Student: An isoleucine on one of the target's helices lies against several nanobody side chains. What are the two proteins?

The target, a DUF493 domain-containing protein from Bradymonadales: MTERSSLLDKLKAVHEFPGSYVFKVIGTNSPEFISRVVQAAVIVLGEPSEISISTRESSGGKHLSVTLTVEVHEAEAVLDIYELLRVVEGVRFLL

The starting nanobody: QVQLQESGGGLVQAGGSLRLSCAASGNTSGVRVMGWYRQAPGKEREFVAAIGYGGSTLYADSVKGRFTISRDNAKNTVYLQMNSLKPEDTAVYYCASSGGRYWGQGTQVTVSS

Structure prediction before any mutation:
């Protein structure tokens, strides 16, 4: 059993698919950062999906906390989105 | 499992172009995201570009506007068109899928001044 396969089993045990999943990303306070975060989800999900985004400035306004809520149809999509979020320019923390 | 085979690397003068290909074989039904990474001597492997099954793309800032990733789903092949090449683009280029779970063997790109 592979590490990815084990993570998929754990996701399926805790979350329903299809269902709503929440990503929280902290990074650069810019519209371009928000766009890159959304694009990471779009790459995995295809056409624009049920994507809800809210943002909150971090202390001092230098950083932005982005909450991305998406409808995901399979656990694989969650892992693929995390993978892309890790390489988005400006990401500081991925929760 | 999935096997990835890169091709198209080589030596090119600065300002030139190369097109890399990555053919995927094996059990590709679960492969949603394909991408390119590169590693220059003495440096960590870095992200270059990714493409989803539906054609949406993401690029590293250092290559945006110069490189184009594309895919042909019928051939299970992903391409990286590299234009306006710079000596800084010299690296081994790796095709990758599903968060780097599957990697090709790499293809050398050398850009001379």

Tutor: That isoleucine is the target's I43, numbering each chain sequentially rather than by an antibody scheme. Every structure and binding effect here is computed, not measured. At the start, binder V33 and S56 rest against I43, binder F47 meets target V87, and binder R32 forms a salt bridge with target E74.

Student: What would you expect S to A at position 56 of the binder to do to binding?

Tutor: Probably strengthen it, so this candidate becomes the current lead. Both residues touch target I43 from CDR2, and losing the hydroxyl plausibly suits that greasy neighbor.

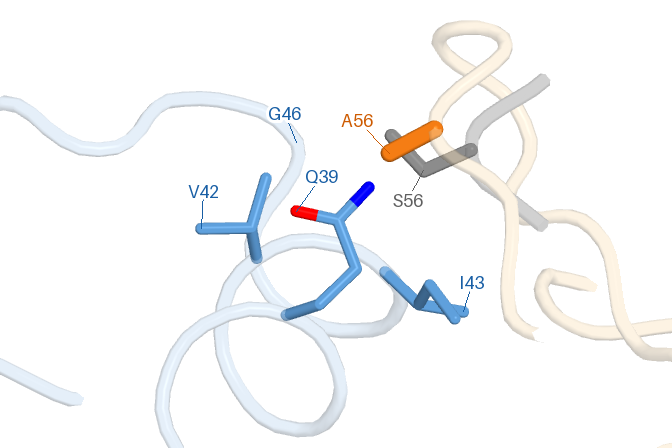
S to A at position 56 near target Q39, V42 and I43, with the old side chain gray, the new one orange and target residues blue. In every panel, a dashed line is a polar contact in that particular model; only those that persist from model to model count as bonds in the text.

Student: Does G to D at position 52 give better affinity than the current lead has?

Tutor: No, far poorer predicted affinity. The glycine only grazes target I43, and with aspartate no reliable pose emerges. There may be little room for a charged side chain.

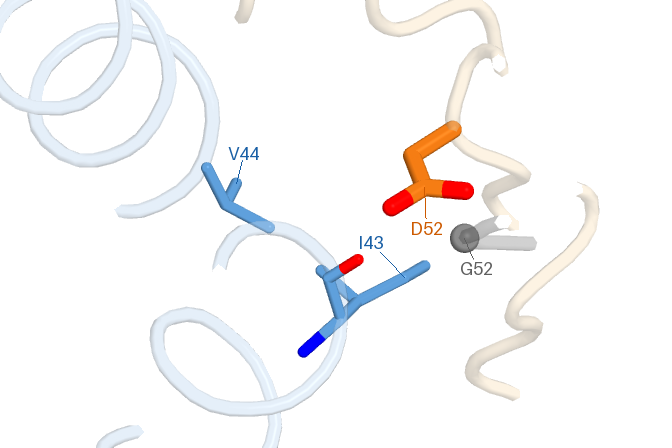
G to D at position 52, with target I43 and V44.

Student: I can only afford mutations that improve binding. Does V to I at position 31 with T to A at position 57 qualify?

Tutor: It qualifies; predicted binding goes up, and both carry forward. Position 31 in CDR1 has no stable contact either way, while 57 keeps its backbone hydrogen bond to target Q39. Binder V33 also reaches target L84 now. Neither mutation can be credited alone.

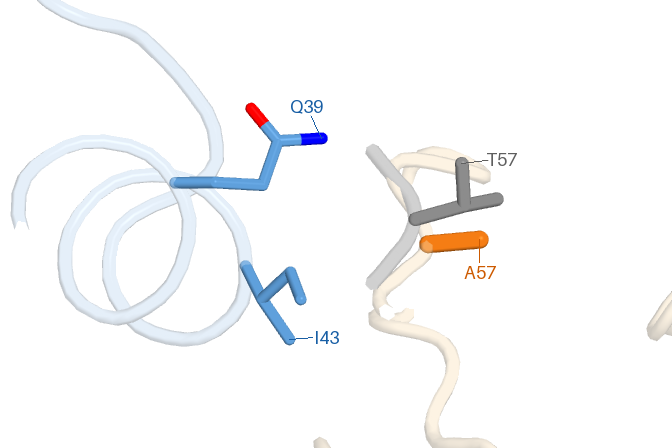
T to A at position 57, with target Q39 and I43.

Student: Is V to T at position 33 positive, negative or null for affinity?

Tutor: Negative, by prediction. Valine touches target I43, V44 and L84; threonine keeps only I43. Their shapes are similar, so the hydroxyl probably suits this hydrophobic patch poorly.

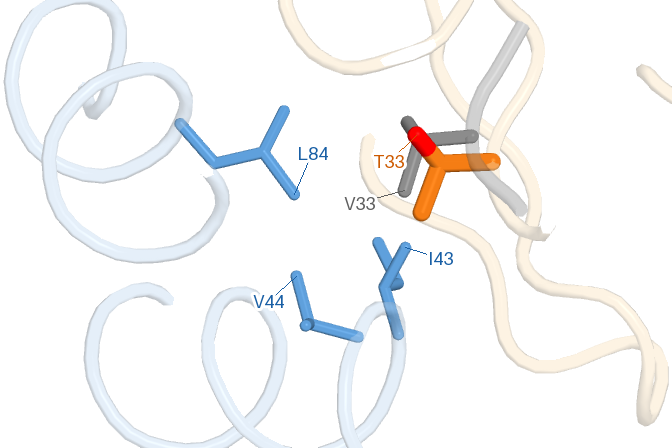
V to T at position 33, with target I43, V44 and L84.

Student: Is A to R at position 56 harmful or helpful?

Tutor: Harmful, in the model. Arginine lies against target V42 instead of I43, and binder V33 loses I43 too. The long, charged side chain seems to disturb the fit.

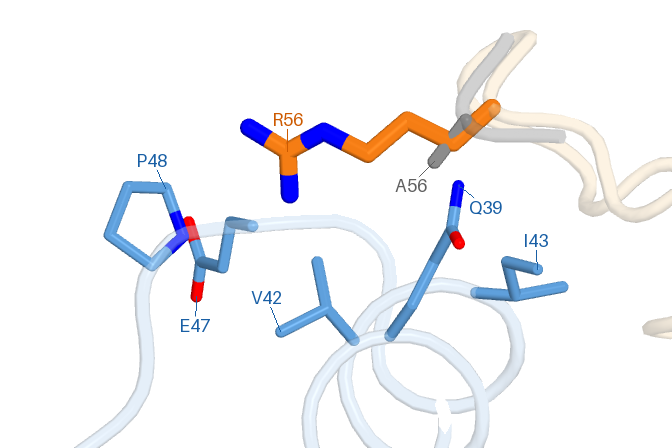
A to R at position 56, with target Q39, V42 and I43.

Student: What should I expect from I to E at position 51?

Tutor: Probably much weaker binding. Either residue only brushes target I43, but binder L58 loses target R36, suggesting an indirect effect on CDR2.

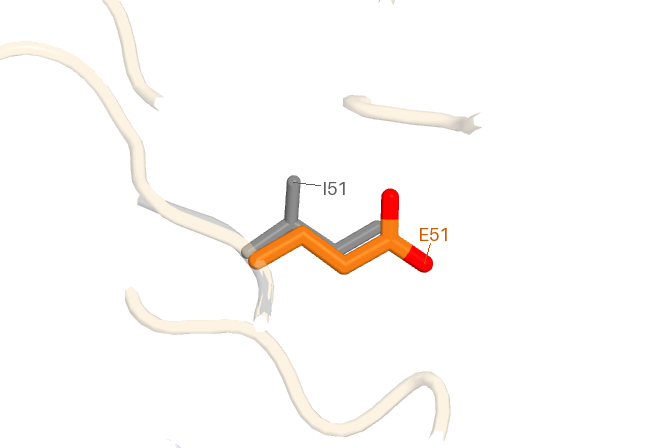
I to E at position 51, with no target residue near enough to draw.

Student: Does I to K at position 51 improve affinity?

Tutor: No, predicted affinity is about equal, and isoleucine stays. Lysine also skims target I43, though binder A57 loses its hydrogen bond to target Q39. So charge alone cannot explain glutamate's result.

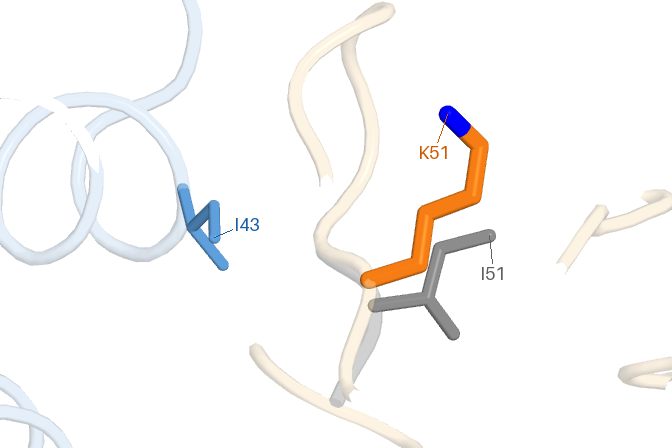
I to K at position 51, with target I43.

Student: Does Y to K at position 53 earn a place in my budget?

Tutor: It does; predicted binding rises, making this the current lead. Both side chains hardly reach target I43. Elsewhere, binder Y37 gains target V87, and binder L58 takes up target L84 as binder V33 releases it. The benefit may come from this resettling.

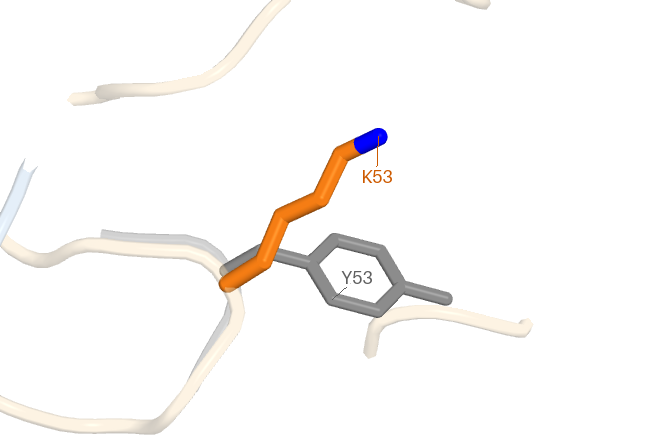
Y to K at position 53, with no target residue near enough to draw.

Student: How would you rate G to V at position 99?

Tutor: Negative, most likely. This CDR3 glycine lightly touches target R4, D80 and E83. Valine presses against target E83 and L84, but binder Y37 loses target V87. Added bulk may shift the binder.

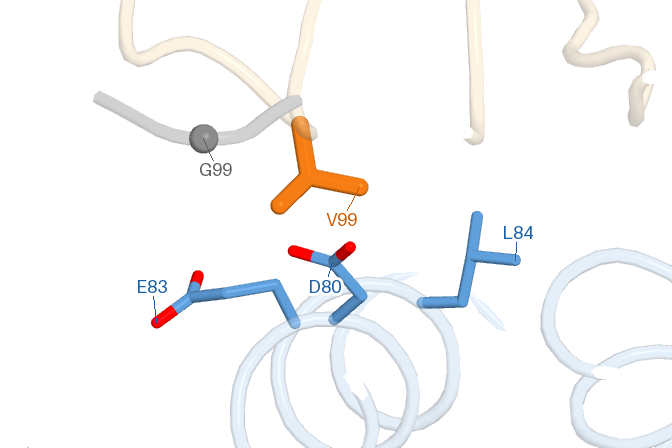
G to V at position 99, with target D80, E83 and L84 and the old binder overlaid on the new pose.

Student: Does G to Y at position 100 with R to N at position 101 help or harm?

Tutor: Neither; it is predicted to be roughly neutral and is not kept. Position 100 loses a faint touch on target R4, and 101 has no lasting contact before or after. Binder G99 gains a backbone hydrogen bond to target E83, without evident benefit.

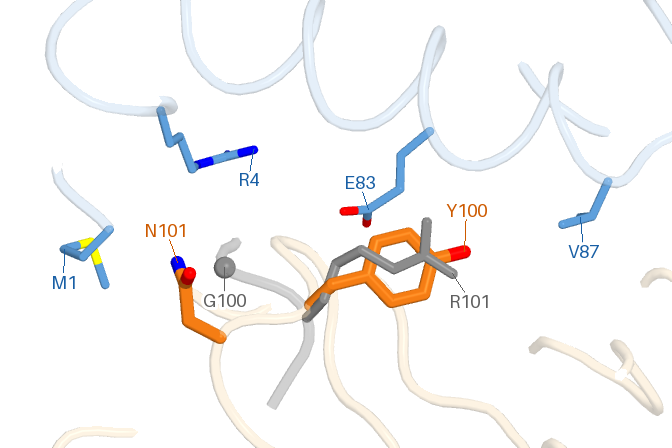
G to Y at position 100 and R to N at position 101, with target R4, E83 and V87.

Student: What would R to L at position 32 with S to R at position 98 do?

Tutor: Probably weaken binding greatly. Binder R32 bridges to target E74 and D80 and lies against E76 and A77; leucine keeps only glancing contacts. Arginine at 98 pairs with target E76 but approaches the positive target R4. Binder Y37, L58 and D61 lose contacts too. This candidate cannot apportion the blame.

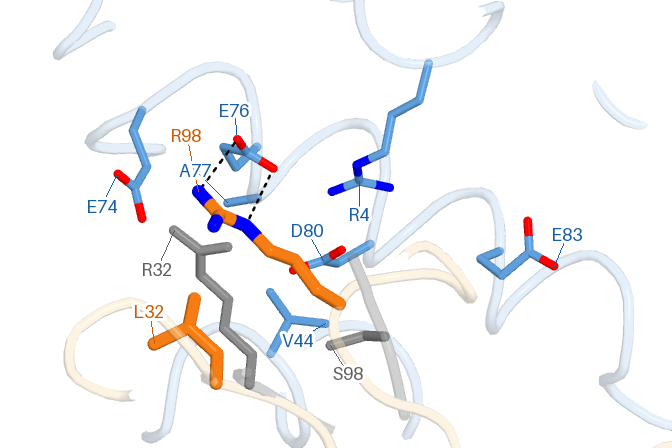
R to L at position 32 and S to R at position 98, with target R4, E74, E76 and D80.

Student: Does S to G at position 98 give better affinity?

Tutor: No, poorer predicted affinity. Both residues just graze target D80 and E83, so the contacts do not explain it.

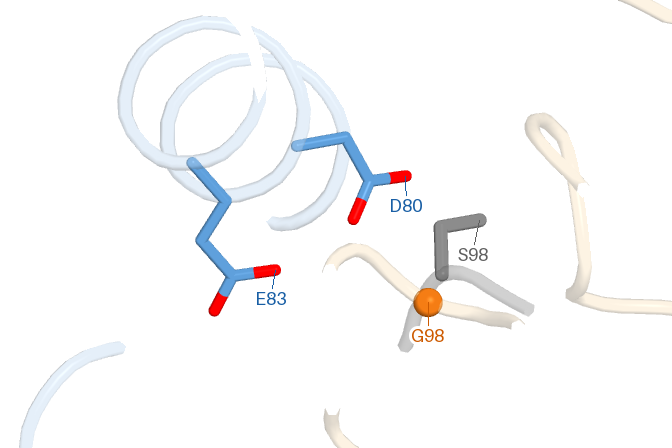
S to G at position 98, with target D80 and E83.

Student: Is I to S at position 51 with L to F at position 58 worth funding?

Tutor: No; predicted binding falls sharply, with no dependable pose. In the current lead, L58 sits against target R36 and L84, while I51 hardly touches the target. The ring might crowd that site, or serine might loosen CDR2.

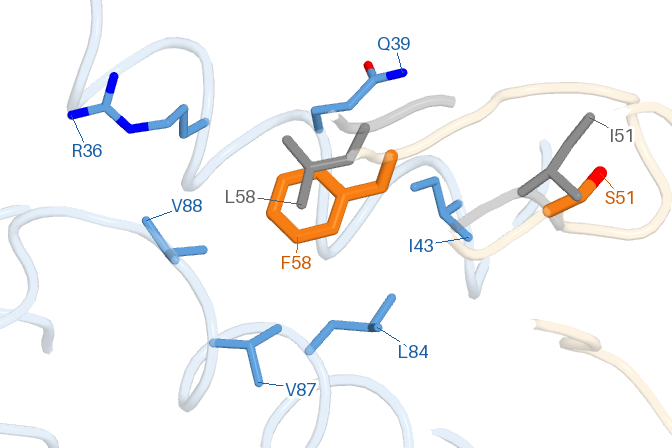
I to S at position 51 and L to F at position 58, with target R36, I43 and L84.

Student: How does I to L at position 51 with G to I at position 99 rate?

Tutor: Strongly negative, most likely. Position 51 still skims target I43, while isoleucine at 99 presses on target D80, E83 and L84. Binder R32 shifts from target E76 and A77 toward E74, and binder Y37 loses target V87. That echoes valine at 99, though leucine may contribute.

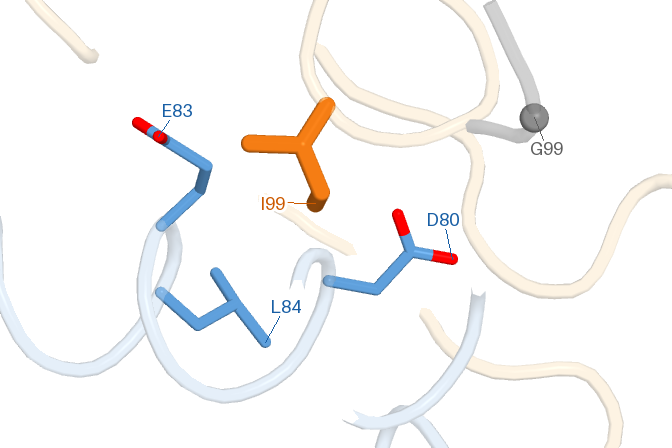
G to I at position 99, with target D80, E83 and L84 and the old binder overlaid on the new pose.

Student: Is A to I at position 56 harmful or helpful?

Tutor: Harmful, as modelled. Isoleucine adds target Q39 to I43, and binder V33 regains target L84, but binder L58 loses target R36. Position 56 seems to need smallness as well as hydrophobicity.

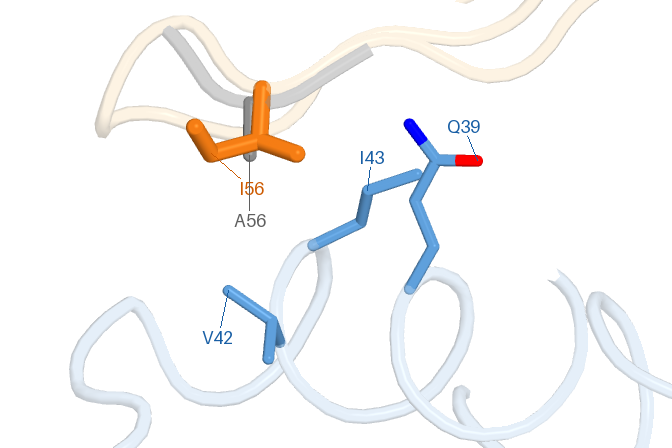
A to I at position 56, with target Q39, V42 and I43.

Student: What do you expect from L to K at position 58?

Tutor: Probably far weaker binding, with no trustworthy pose. Lysine would replace leucine's nonpolar contact with target L84 and put a positive charge near target R36, either of which could be costly.

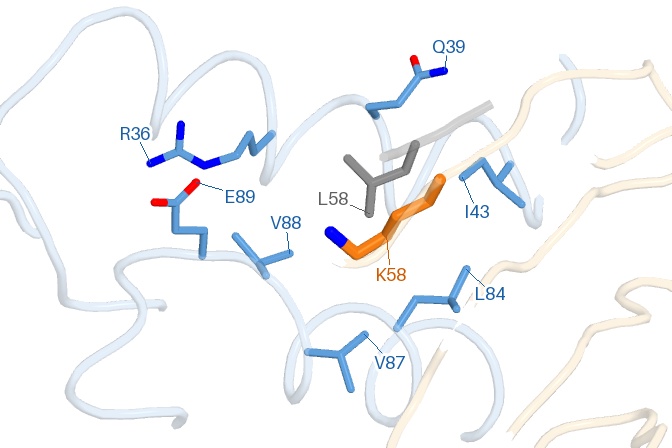
L to K at position 58, with target R36, L84 and V87.

Student: Does S to R at position 98 alone raise affinity?

Tutor: No, predicted affinity is far poorer. Serine's light contacts with target D80 and E83 give way to likely repulsion from target R4. This mutation is damaging even with binder R32 intact.

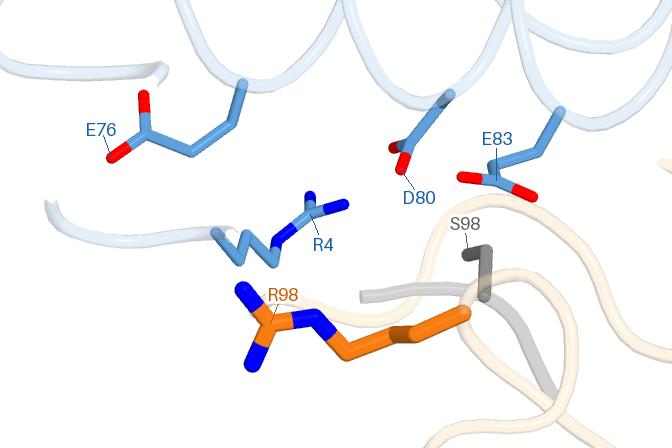
S to R at position 98, with target R4, E76, D80 and E83.

Student: Would S to A at position 98 qualify for my budget?

Tutor: It wouldn't; predicted binding goes down. The faint contacts with target D80 and E83 remain. Since glycine also does worse, serine's hydroxyl may matter, though no hydrogen bond to the target shows this.

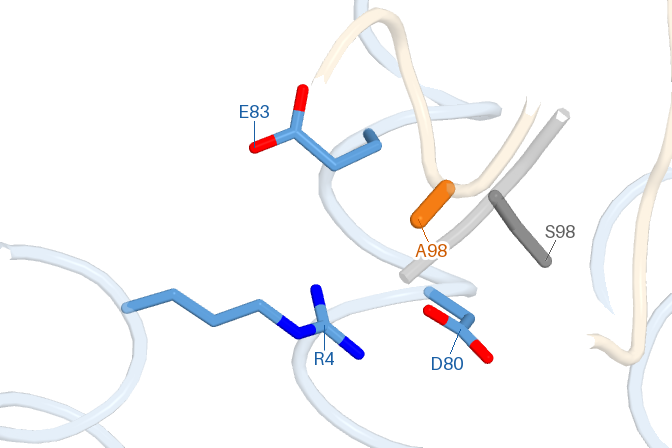
S to A at position 98, with target R4, D80 and E83.

Student: How do you rate A to T at position 56 with G to D at position 99?

Tutor: Negative, most likely. Threonine still touches target I43, but aspartate sits near the like-charged target D80, and binder Y37 loses target V87. Either mutation could be responsible.

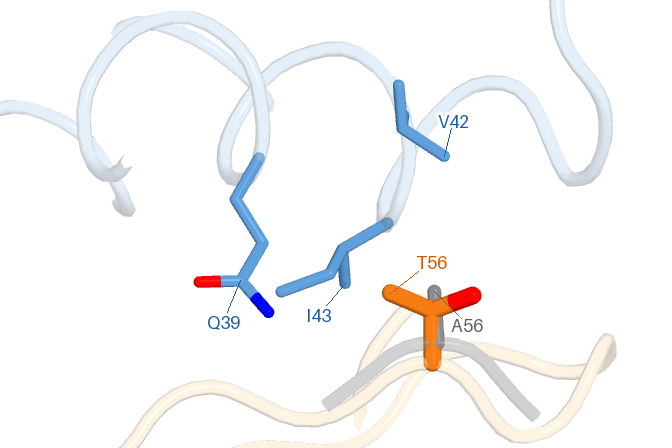
A to T at position 56, with target Q39, V42 and I43.

Student: Which design comes out best, and what does this target want?

Tutor: The one with V to I at position 31, Y to K at 53, S to A at 56 and T to A at 57. It has a confidently modelled interface and is predicted to bind far better than the start.

Its sequence: QVQLQESGGGLVQAGGSLRLSCAASGNTSGIRVMGWYRQAPGKEREFVAAIGKGGAALYADSVKGRFTISRDNAKNTVYLQMNSLKPEDTAVYYCASSGGRYWGQGTQVTVSS

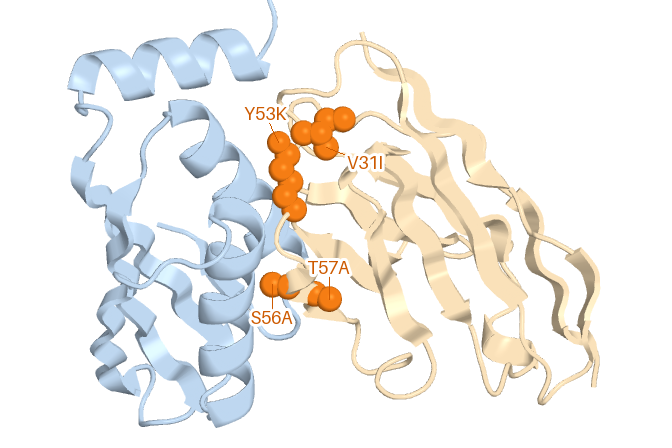
The final complex, with the target pale blue, the binder pale orange and the changed side chains as orange spheres.

Tutor: The predictions favor compact nonpolar residues around target I43: valine at binder position 33 and alanine at 56. They favor leucine at 58 against target R36 and L84. The best design also sets aromatic Y37 and F47 against target V87, R32 against the acidic target E74 and D80, and the backbones of A57 and D61 against target Q39 and E89.

They also favor keeping binder G52, S98 and G99. Avoid acids at 51 and 52, a hydroxyl at 33, bulk at 56 and 99, and positive charges at 58 and 98, near the target's arginines.